Substitutions in a nanobody against a YqiA/YcfP family hydrolase

The target was a YqiA/YcfP family alpha/beta fold hydrolase from Croceibacter atlanticus.

Target sequence: MNILYLHGLDSSLSEEKLEVLKPHGNIFYPQLDYRENSNCLDYVLKQYKDLKFHAIIGSSMGGFLGYHISNALNAPALLFNPALAYRTVHQDMRLIINDKPNYKSLILGAKDTVVTPVSTLDFVSHHINSKTNFSIKIRQELEHRIPVNIFEEEVKIFFNQVITTNK

Starting nanobody, numbered sequentially: QVQLQESGGGLVQPGGSLRLSCAASGFTFSDLNFRWYRQAPGEEREFVAFITPDGDDTNYADSVKGRFTISRDNGKNTLYLQMNSLKPEDTAVYFCVADTRRGPRSWGQGTQVTVSS

The predicted pose of the binder on its target:
């Protein structure tokens, strides 16, 4: 199973979180220069054009990118505090029409003041298409940054769901 | 693993030109994105330029746009940075950087560029 991880703005995948992901497959976690490259979507799609991804995981800005990559590749996504409504750093987007069913699990921090759950829920309410199956969880203890224990818990739940539905 | 070695640095007068090269050894040079970074004394590493595997997409820091050109020769496994209209502010150690497919970047050891009258 090939897994794409997309970090947030000015961030990277920690070693602890990488170890959480490794049991689930082959992990690809490119370093993305969102401030210097306004076209990170095309960069990721070109860099991995010869691969099939079975899961997309992203946080914050990487959650925004992962949302759109999930649609482009028709791959299930696990997105933590995804910056879907607003971003402080511009990213060019092309229109991506999802013509196949896909699954997105959104994990929202009730205490997130950077990417508020209200803004994310508002986005989802206006951007639901007929092909996306959403699962949305609001965690009362969760802030913007995702502790490793919560990351591990949600990763295990997500991959159990992916394996059950994809066979 | 990709190994990277920069060359072509040196002392140049303001308004002058240099061409940096980065020789890569290892498999799959043609599959990698490359970058140039620079680091002036006492400063953080700074992005300079970016190029895709096929060379079709490039991007530059605002401070070097119009003066610097990144290029690659996939047949020679070599990355280049053409630096024109050099300024004292361009004085730095220049690093070539490869984006590995898995995620960690591979960095060269750097080459010194000094712009001084």
């Amino acid at each position: 199973m090939n897994i794409l991880y997309l970090h947030g703005l000015d961030s990277s995948l920690s070693e602890e979180k990488l170890e959480v992901l490794k049991p689930h497959g082959n992990i690809f976690y490119p370093q993305l220069d969102y401030r210097e490259n306004s076209n990170c979507l095309d960069y990721v799609l070109k860099q991995y054009k010869d691969l099939k991804f079975h899961a997309i995981i992203g946080s914050s800005m990487g959650g925004f990118l992962g949302y759109h990559i999930s649609n482009a590749l028709n791959a299930p996504a696990l997105l933590f505090n995804p910056a879907l409504a607003y971003r402080t750093v511009h990213q060019d987007m092309r229109l991506i029409i999802n013509d196949k069913p896909n699954y997105k699990s959104l994990i929202l921090g009730a205490k997130d003041t950077v990417v508020t759950p209200v803004s994310t829920l508002d986005f989802v309410s206006h951007h639901i298409n007929s092909k996306t199956n959403f699962s949305i969880k609001i965690r009362q203890e969760l802030e913007h940054r995702i502790p490793v224990n919560i990351f591990e818990e949600e990763v295990k739940i997500f991959f159990n769901q992916v394996i059950t539905t994809n066979k | 693993q990709v190994q990277l070695q920069e060359s072509g640095g040196g002392l140049v007068q303001p308004g002058g030109s240099l061409r940096l090269s980065c020789a890569a050894s290892g498999f799959t040079f043609s599959d990698l994105n490359f970058r140039w970074y620079r680091q002036a004394p006492g400063e953080e590493r700074e992005f300079v330029a970016f190029i895709t595997p096929d060379g079709d997409d490039t991007n530059y820091a605002d401070s070097v746009k119009g003066r610097f050109t990144i290029s690659r020769d996939n047949g020679k496994n070599t990355l280049y940075l053409q630096m024109n209209s050099l300024k004292p502010e361009d004085t730095a150690v220049y690093f070539c950087v490869a984006d590995t497919r898995r995620g960690p970047r591979s960095w060269g050891q750097g080459t010194q560029v000094t712009v001084s009258s």

All structures and effects on binding below are a prediction model's estimates, presumably reasonable but not measured.

Trial 1. R102T replaced a CDR3 arginine that lay against target Phe28 and formed a backbone-to-backbone hydrogen bond with target Tyr29. Predicted affinity decreased sharply relative to the starting design, which remained the template. The variant could not be placed on the target with confidence. Threonine has the same backbone groups, but its short, branched side chain may have covered the aromatic ring poorly or shifted the loop out of register.

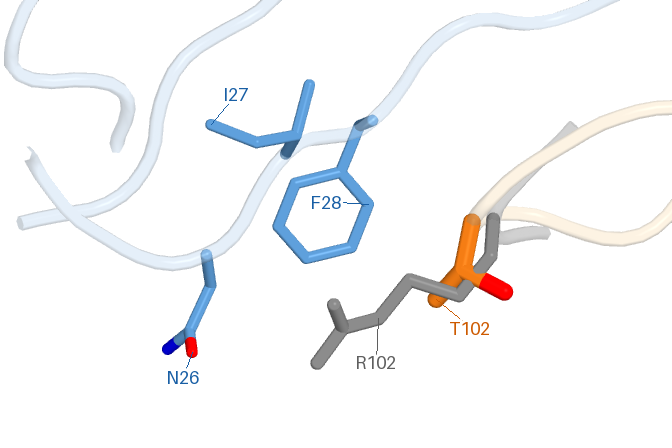
R102T near target Asn26, Ile27 and Phe28, with the old side chain in gray, the new one in orange and target residues in blue. Only one of the repeated predictions is pictured each time, with dashes for its possible hydrogen bonds; the description keeps to bonds found in a majority of the models.

Trial 2. R105P changed another CDR3 arginine, which packed against and hydrogen-bonded to target Gln31 and formed a salt bridge with target Asp33. The substitution was predicted to be strongly deleterious and was dropped. No reliable binding arrangement emerged. Proline can supply neither polar interaction, and its constrained backbone may also have distorted the loop.

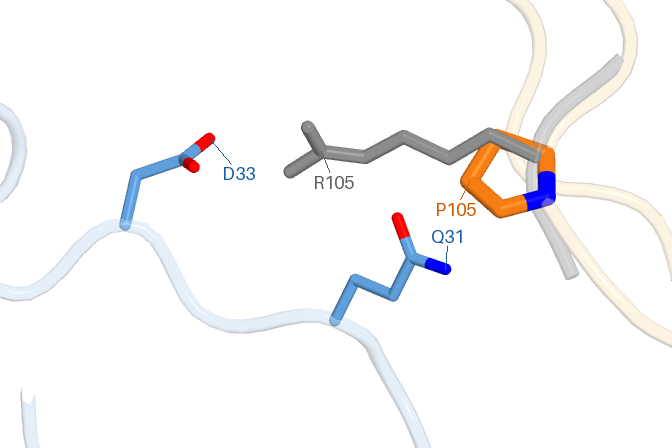
R105P overlaid on the earlier design's pose, with target Gln31 and Asp33.

Trial 3. N59D altered a CDR2 asparagine that rested against target Glu36 and hydrogen-bonded to its backbone. The result was a large predicted loss, and the template kept Asn59. The variant's position on the target was uncertain. Aspartate is close to asparagine in shape, but it lacks the amide donor and would bring a negative charge beside a glutamate, making repulsion a plausible cause.

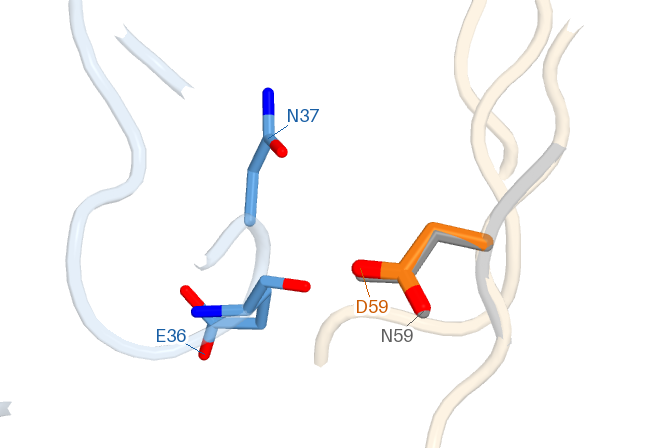
N59D overlaid on the earlier design's pose, with target Glu36 and Asn37.

Trial 4. R105E reversed the charge of the CDR3 arginine that contacted target Gln31 and Asp33. Predicted affinity fell steeply, so the template was unchanged. There was no dependable model of the complex, but a glutamate here would probably repel Asp33. Together with the proline result, this suggested that the arginine side chain itself mattered, beyond any effect on backbone shape.

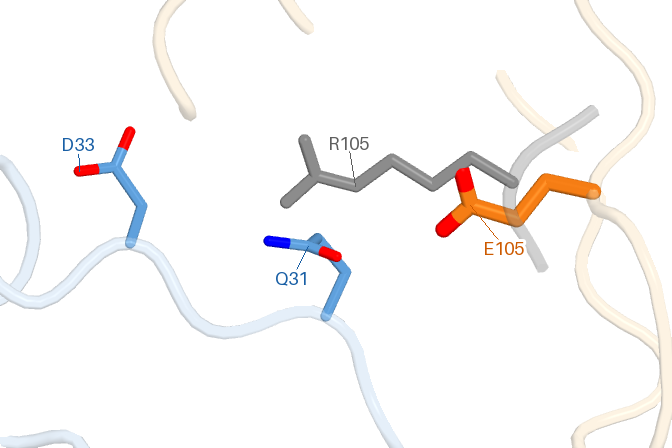
R105E beside target Gln31 and Asp33.

Trial 5. N59K put lysine in place of the CDR2 asparagine that touched target Glu36 and bonded to its backbone. It was predicted to be roughly neutral and was not adopted. Lys59 still packed against Glu36, though without the hydrogen bond. That bond therefore seemed dispensable, or was offset by a favorable charge, which supported repulsion as the explanation for N59D.

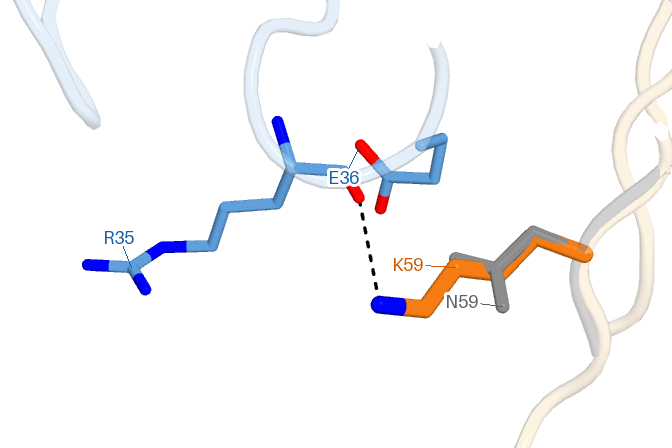
N59K with target Arg35 and Glu36, the old binder superimposed on the new pose.

Trial 6. P104N exchanged a CDR3 proline that leaned on target Tyr29. Predicted affinity increased greatly, and this variant became the template. Asn104 hydrogen-bonded to Tyr29, and contacts shifted elsewhere. Binder Arg35 gained a hydrogen bond to the backbone of target Gln31, while binder Phe47 and Asn59 gained packing against target Asp33 and Asn37, respectively. Target Tyr43 lost its packing with binder Asn33 and its hydrogen bond with binder Asp99, and binder Arg105 no longer hydrogen-bonded to Gln31. The benefit may have come both from giving the Tyr29 side chain a polar neighbor and from letting a less constrained loop resettle.

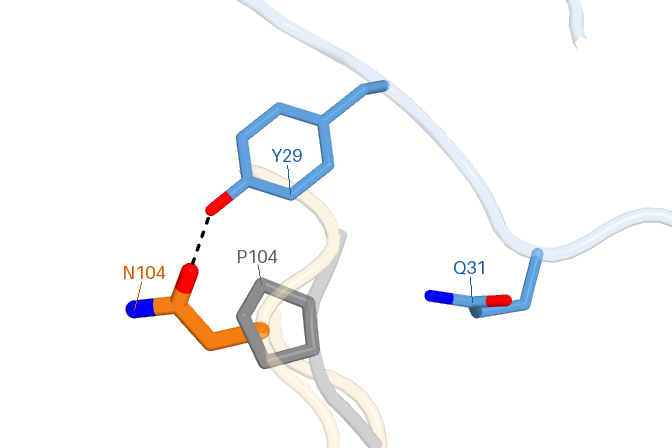
P104N beside target Tyr29 and Gln31.

Trial 7. R101Q replaced a CDR3 arginine that formed a salt bridge with target Asp50, hydrogen-bonded to the backbone of target Gln47 and used its own backbone to bond with target Tyr48. A large predicted loss followed, and Arg101 stayed. The variant had no well-defined placement. Glutamine can donate hydrogen bonds but is shorter and uncharged, so the site probably needed arginine's reach, its charge or both.

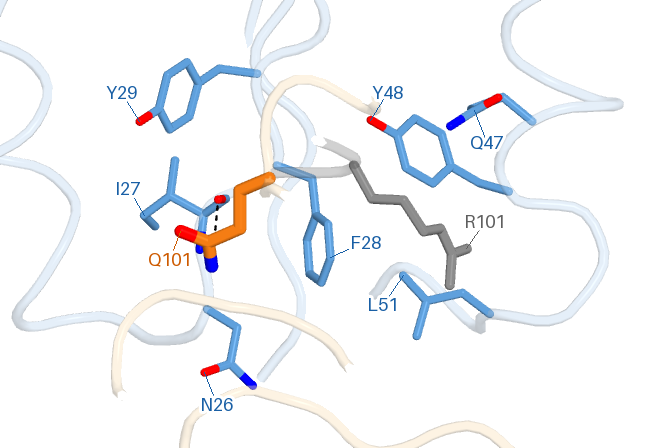
R101Q with nearby target residues, including Phe28, Gln47, Tyr48 and Leu51.

Trial 8. D57Y introduced tyrosine at a CDR2 aspartate that was salt-bridged to target Lys46. This was predicted to be highly deleterious and was not carried forward. Tyr57 hydrogen-bonded to target Asn37 instead. Binder Asn59 regained its bond to the backbone of target Glu36 but lost its packing with Asn37, and binder Phe47 no longer lay against target Asp33. The new hydrogen bonds apparently could not make up for the lost charge pair and packing.

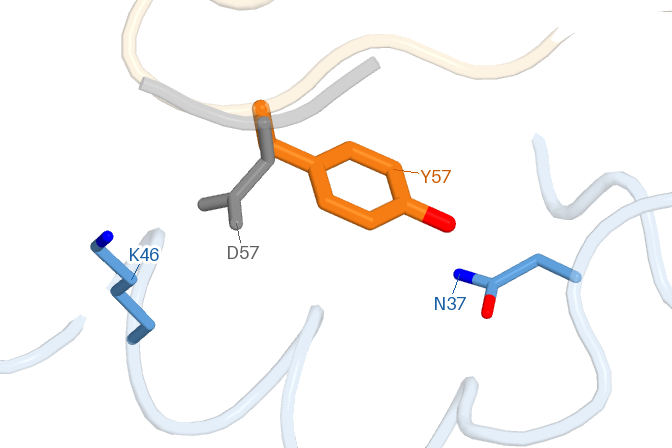
D57Y with target Asn37 and Lys46.

Trial 9. D99Q lengthened and neutralized a CDR3 aspartate that sat against target Gln31. Predicted affinity decreased substantially, leaving the template as it was. The nanobody was modelled in a different pose, with Gln99 only grazing target Gln47 and Tyr48. Aspartate may have helped hold CDR3 in shape, although its modest contact with the target did not by itself explain so large an effect.

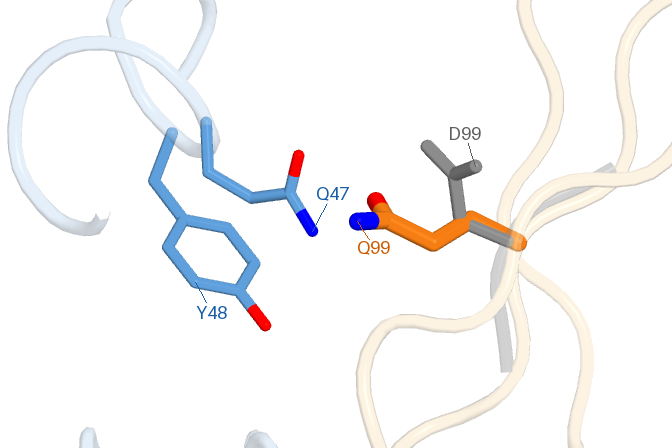
D99Q with target Gln47 and Tyr48, the old binder superimposed on the new pose.

Trial 10. R101V placed a small hydrophobic residue where the CDR3 arginine engaged target Gln47, Tyr48 and Asp50. The predicted loss was large, and the substitution was discarded. No trustworthy pose was found. Like glutamine, valine cannot form a salt bridge with Asp50, which again pointed to a need for a long, positive side chain.

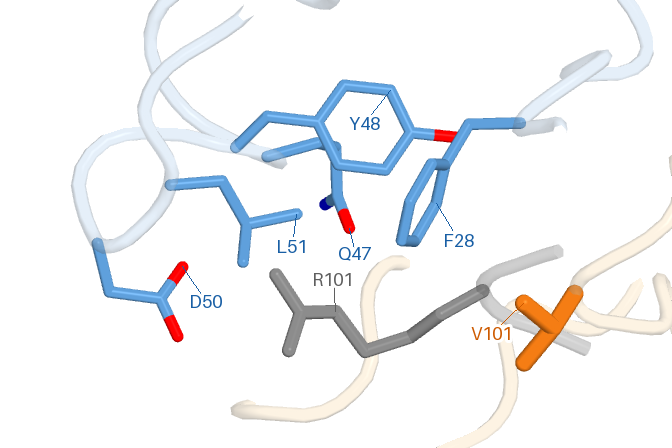
R101V overlaid on the earlier design's pose, with target Phe28, Gln47, Tyr48, Asp50 and Leu51.

Trial 11. R35L changed the binder's CDR1 arginine that paired with target Asp33 and hydrogen-bonded to the backbone of target Gln31. Predicted affinity dropped far below that of the template, which was retained. The model did not settle on a convincing complex. Leucine's side chain can make neither interaction, and it may have left these polar target groups without a partner.

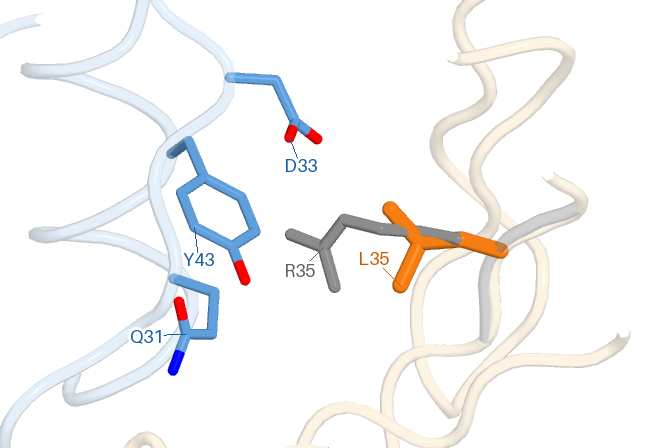
R35L overlaid on the earlier design's pose, with target Gln31, Asp33 and Tyr43.

Trial 12. D56Y replaced a CDR2 aspartate that only brushed target Lys46. It was predicted to be strongly deleterious, so Asp56 was kept. Tyr56 made no consistent contact with the target, and binder Phe47 lost its packing against target Asp33. These small changes did not readily explain the result. Longer-range attraction to Lys46, or a role for aspartate in shaping the CDR2 turn, may have contributed.

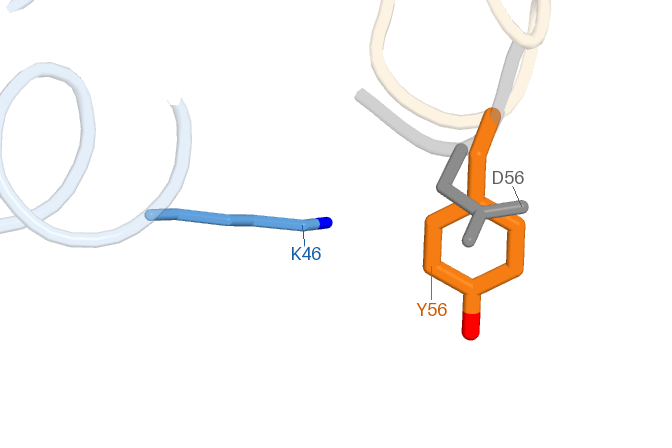
D56Y with target Lys46.

Trial 13. N104D converted the CDR3 asparagine that hydrogen-bonded to target Tyr29 into its acidic counterpart. The substitution was predicted to be beneficial and entered the template. Asp104 preserved the bond to Tyr29, and binder Asn33 gained a hydrogen bond to target Gln47. A carboxylate can accept a stronger hydrogen bond from a tyrosine hydroxyl than an amide can, which offered one possible reason.

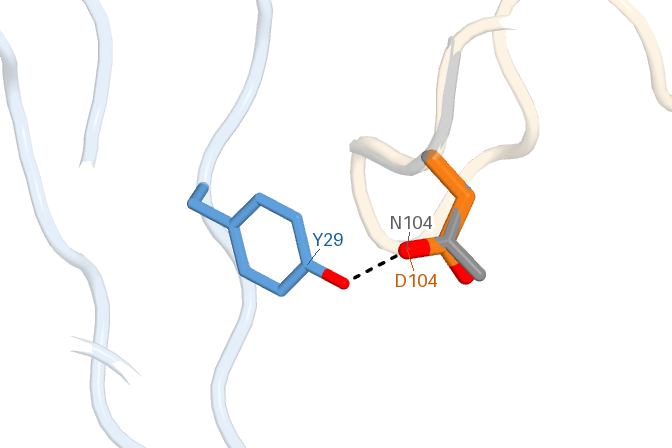
N104D beside target Tyr29.

Trial 14. R101S shortened the CDR3 arginine, which in this template lay against target Leu51 as well as bonding with target Gln47, Tyr48 and Asp50. Predicted affinity decreased greatly, and the template stood. The variant's binding mode was unresolved. Amide, hydrophobic and small polar replacements had now behaved alike, probably because all lacked arginine's length and charge.

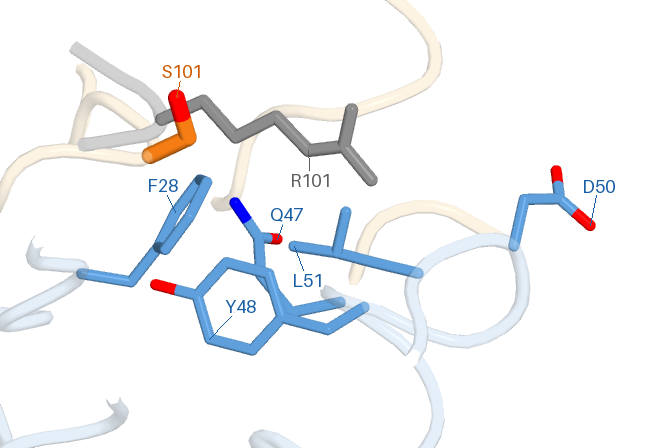
R101S with target Phe28, Gln47, Tyr48, Asp50 and Leu51.

Trial 15. N59Q added a methylene group to the CDR2 asparagine, which now rested on target Asn37. It brought a large predicted loss and was set aside. Gln59 still touched Asn37, but the hydrogen bond between binder Asn33 and target Gln47 disappeared. The cause was unclear: a subtle shift of the interface was possible, but length alone was a poor explanation, since lysine had been tolerated here in the starting design.

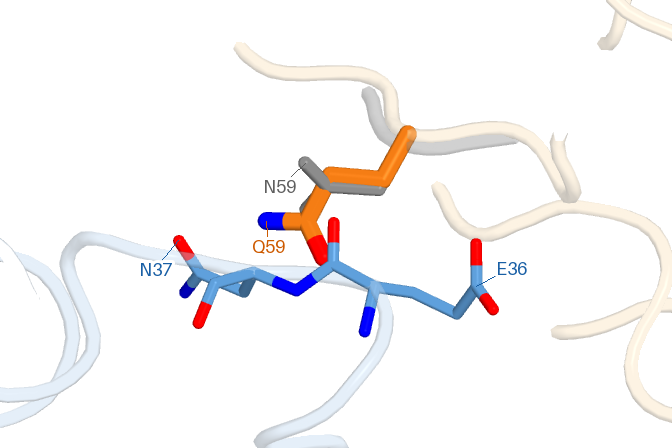
N59Q beside target Glu36 and Asn37.

Trial 16. N33F put an aromatic ring in place of the CDR1 asparagine that hydrogen-bonded to target Tyr43 and Gln47. Predicted affinity increased, and the variant became the template. Phe33 packed against the same two helical residues. Broad contact with the tyrosine ring and the glutamine was probably worth more than the hydrogen bonds, which must compete with water.

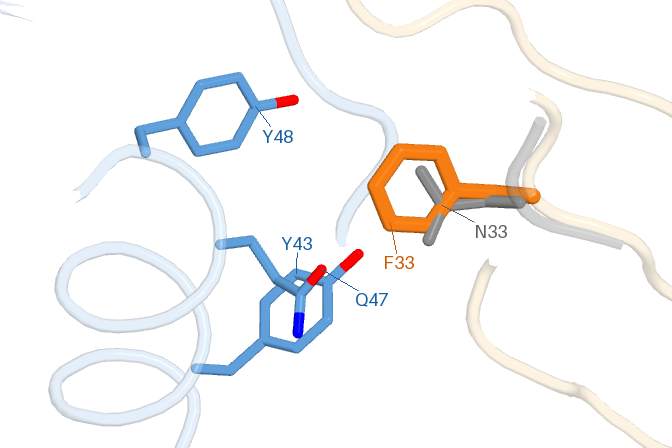
N33F with target Tyr43, Gln47 and Tyr48.

The best design overall was N33F+P104D, with position 104 reached by way of asparagine. It showed a large predicted gain in affinity over the starting nanobody.

Final sequence: QVQLQESGGGLVQPGGSLRLSCAASGFTFSDLFFRWYRQAPGEEREFVAFITPDGDDTNYADSVKGRFTISRDNGKNTLYLQMNSLKPEDTAVYFCVADTRRGDRSWGQGTQVTVSS

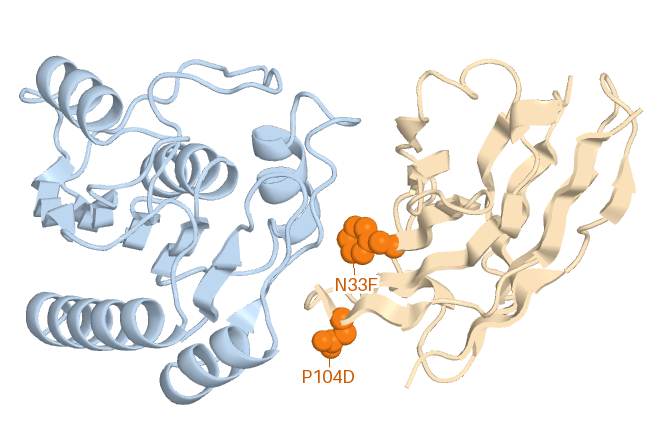
The whole final complex, with the target in pale blue, the binder in pale orange and the side chains of N33F+P104D as orange spheres.

Against this target, the predictions favored a CDR3 laid along target Phe28, Tyr29 and Gln31, with binder Arg102 covering Phe28 and pairing with the Tyr29 backbone, and binder Asp99 and Arg105 resting on Gln31. At binder position 104, they preferred a short hydrogen-bonding partner for Tyr29, with aspartate ahead of asparagine and both well ahead of proline. At binder position 33, they preferred an aromatic ring against target Tyr43 and Gln47, where binder Phe50 also touched Tyr43.

The predictions also favored complementary charges: binder Arg35 with target Asp33, binder Arg101 with target Asp50, and binder Asp57 with target Lys46. They argued against replacing the interface arginines, putting tyrosine at binder position 56 or 57, or putting glutamine at 99. Binder position 59, near target Glu36, accepted asparagine or lysine, whereas aspartate and glutamine were substitutions to avoid.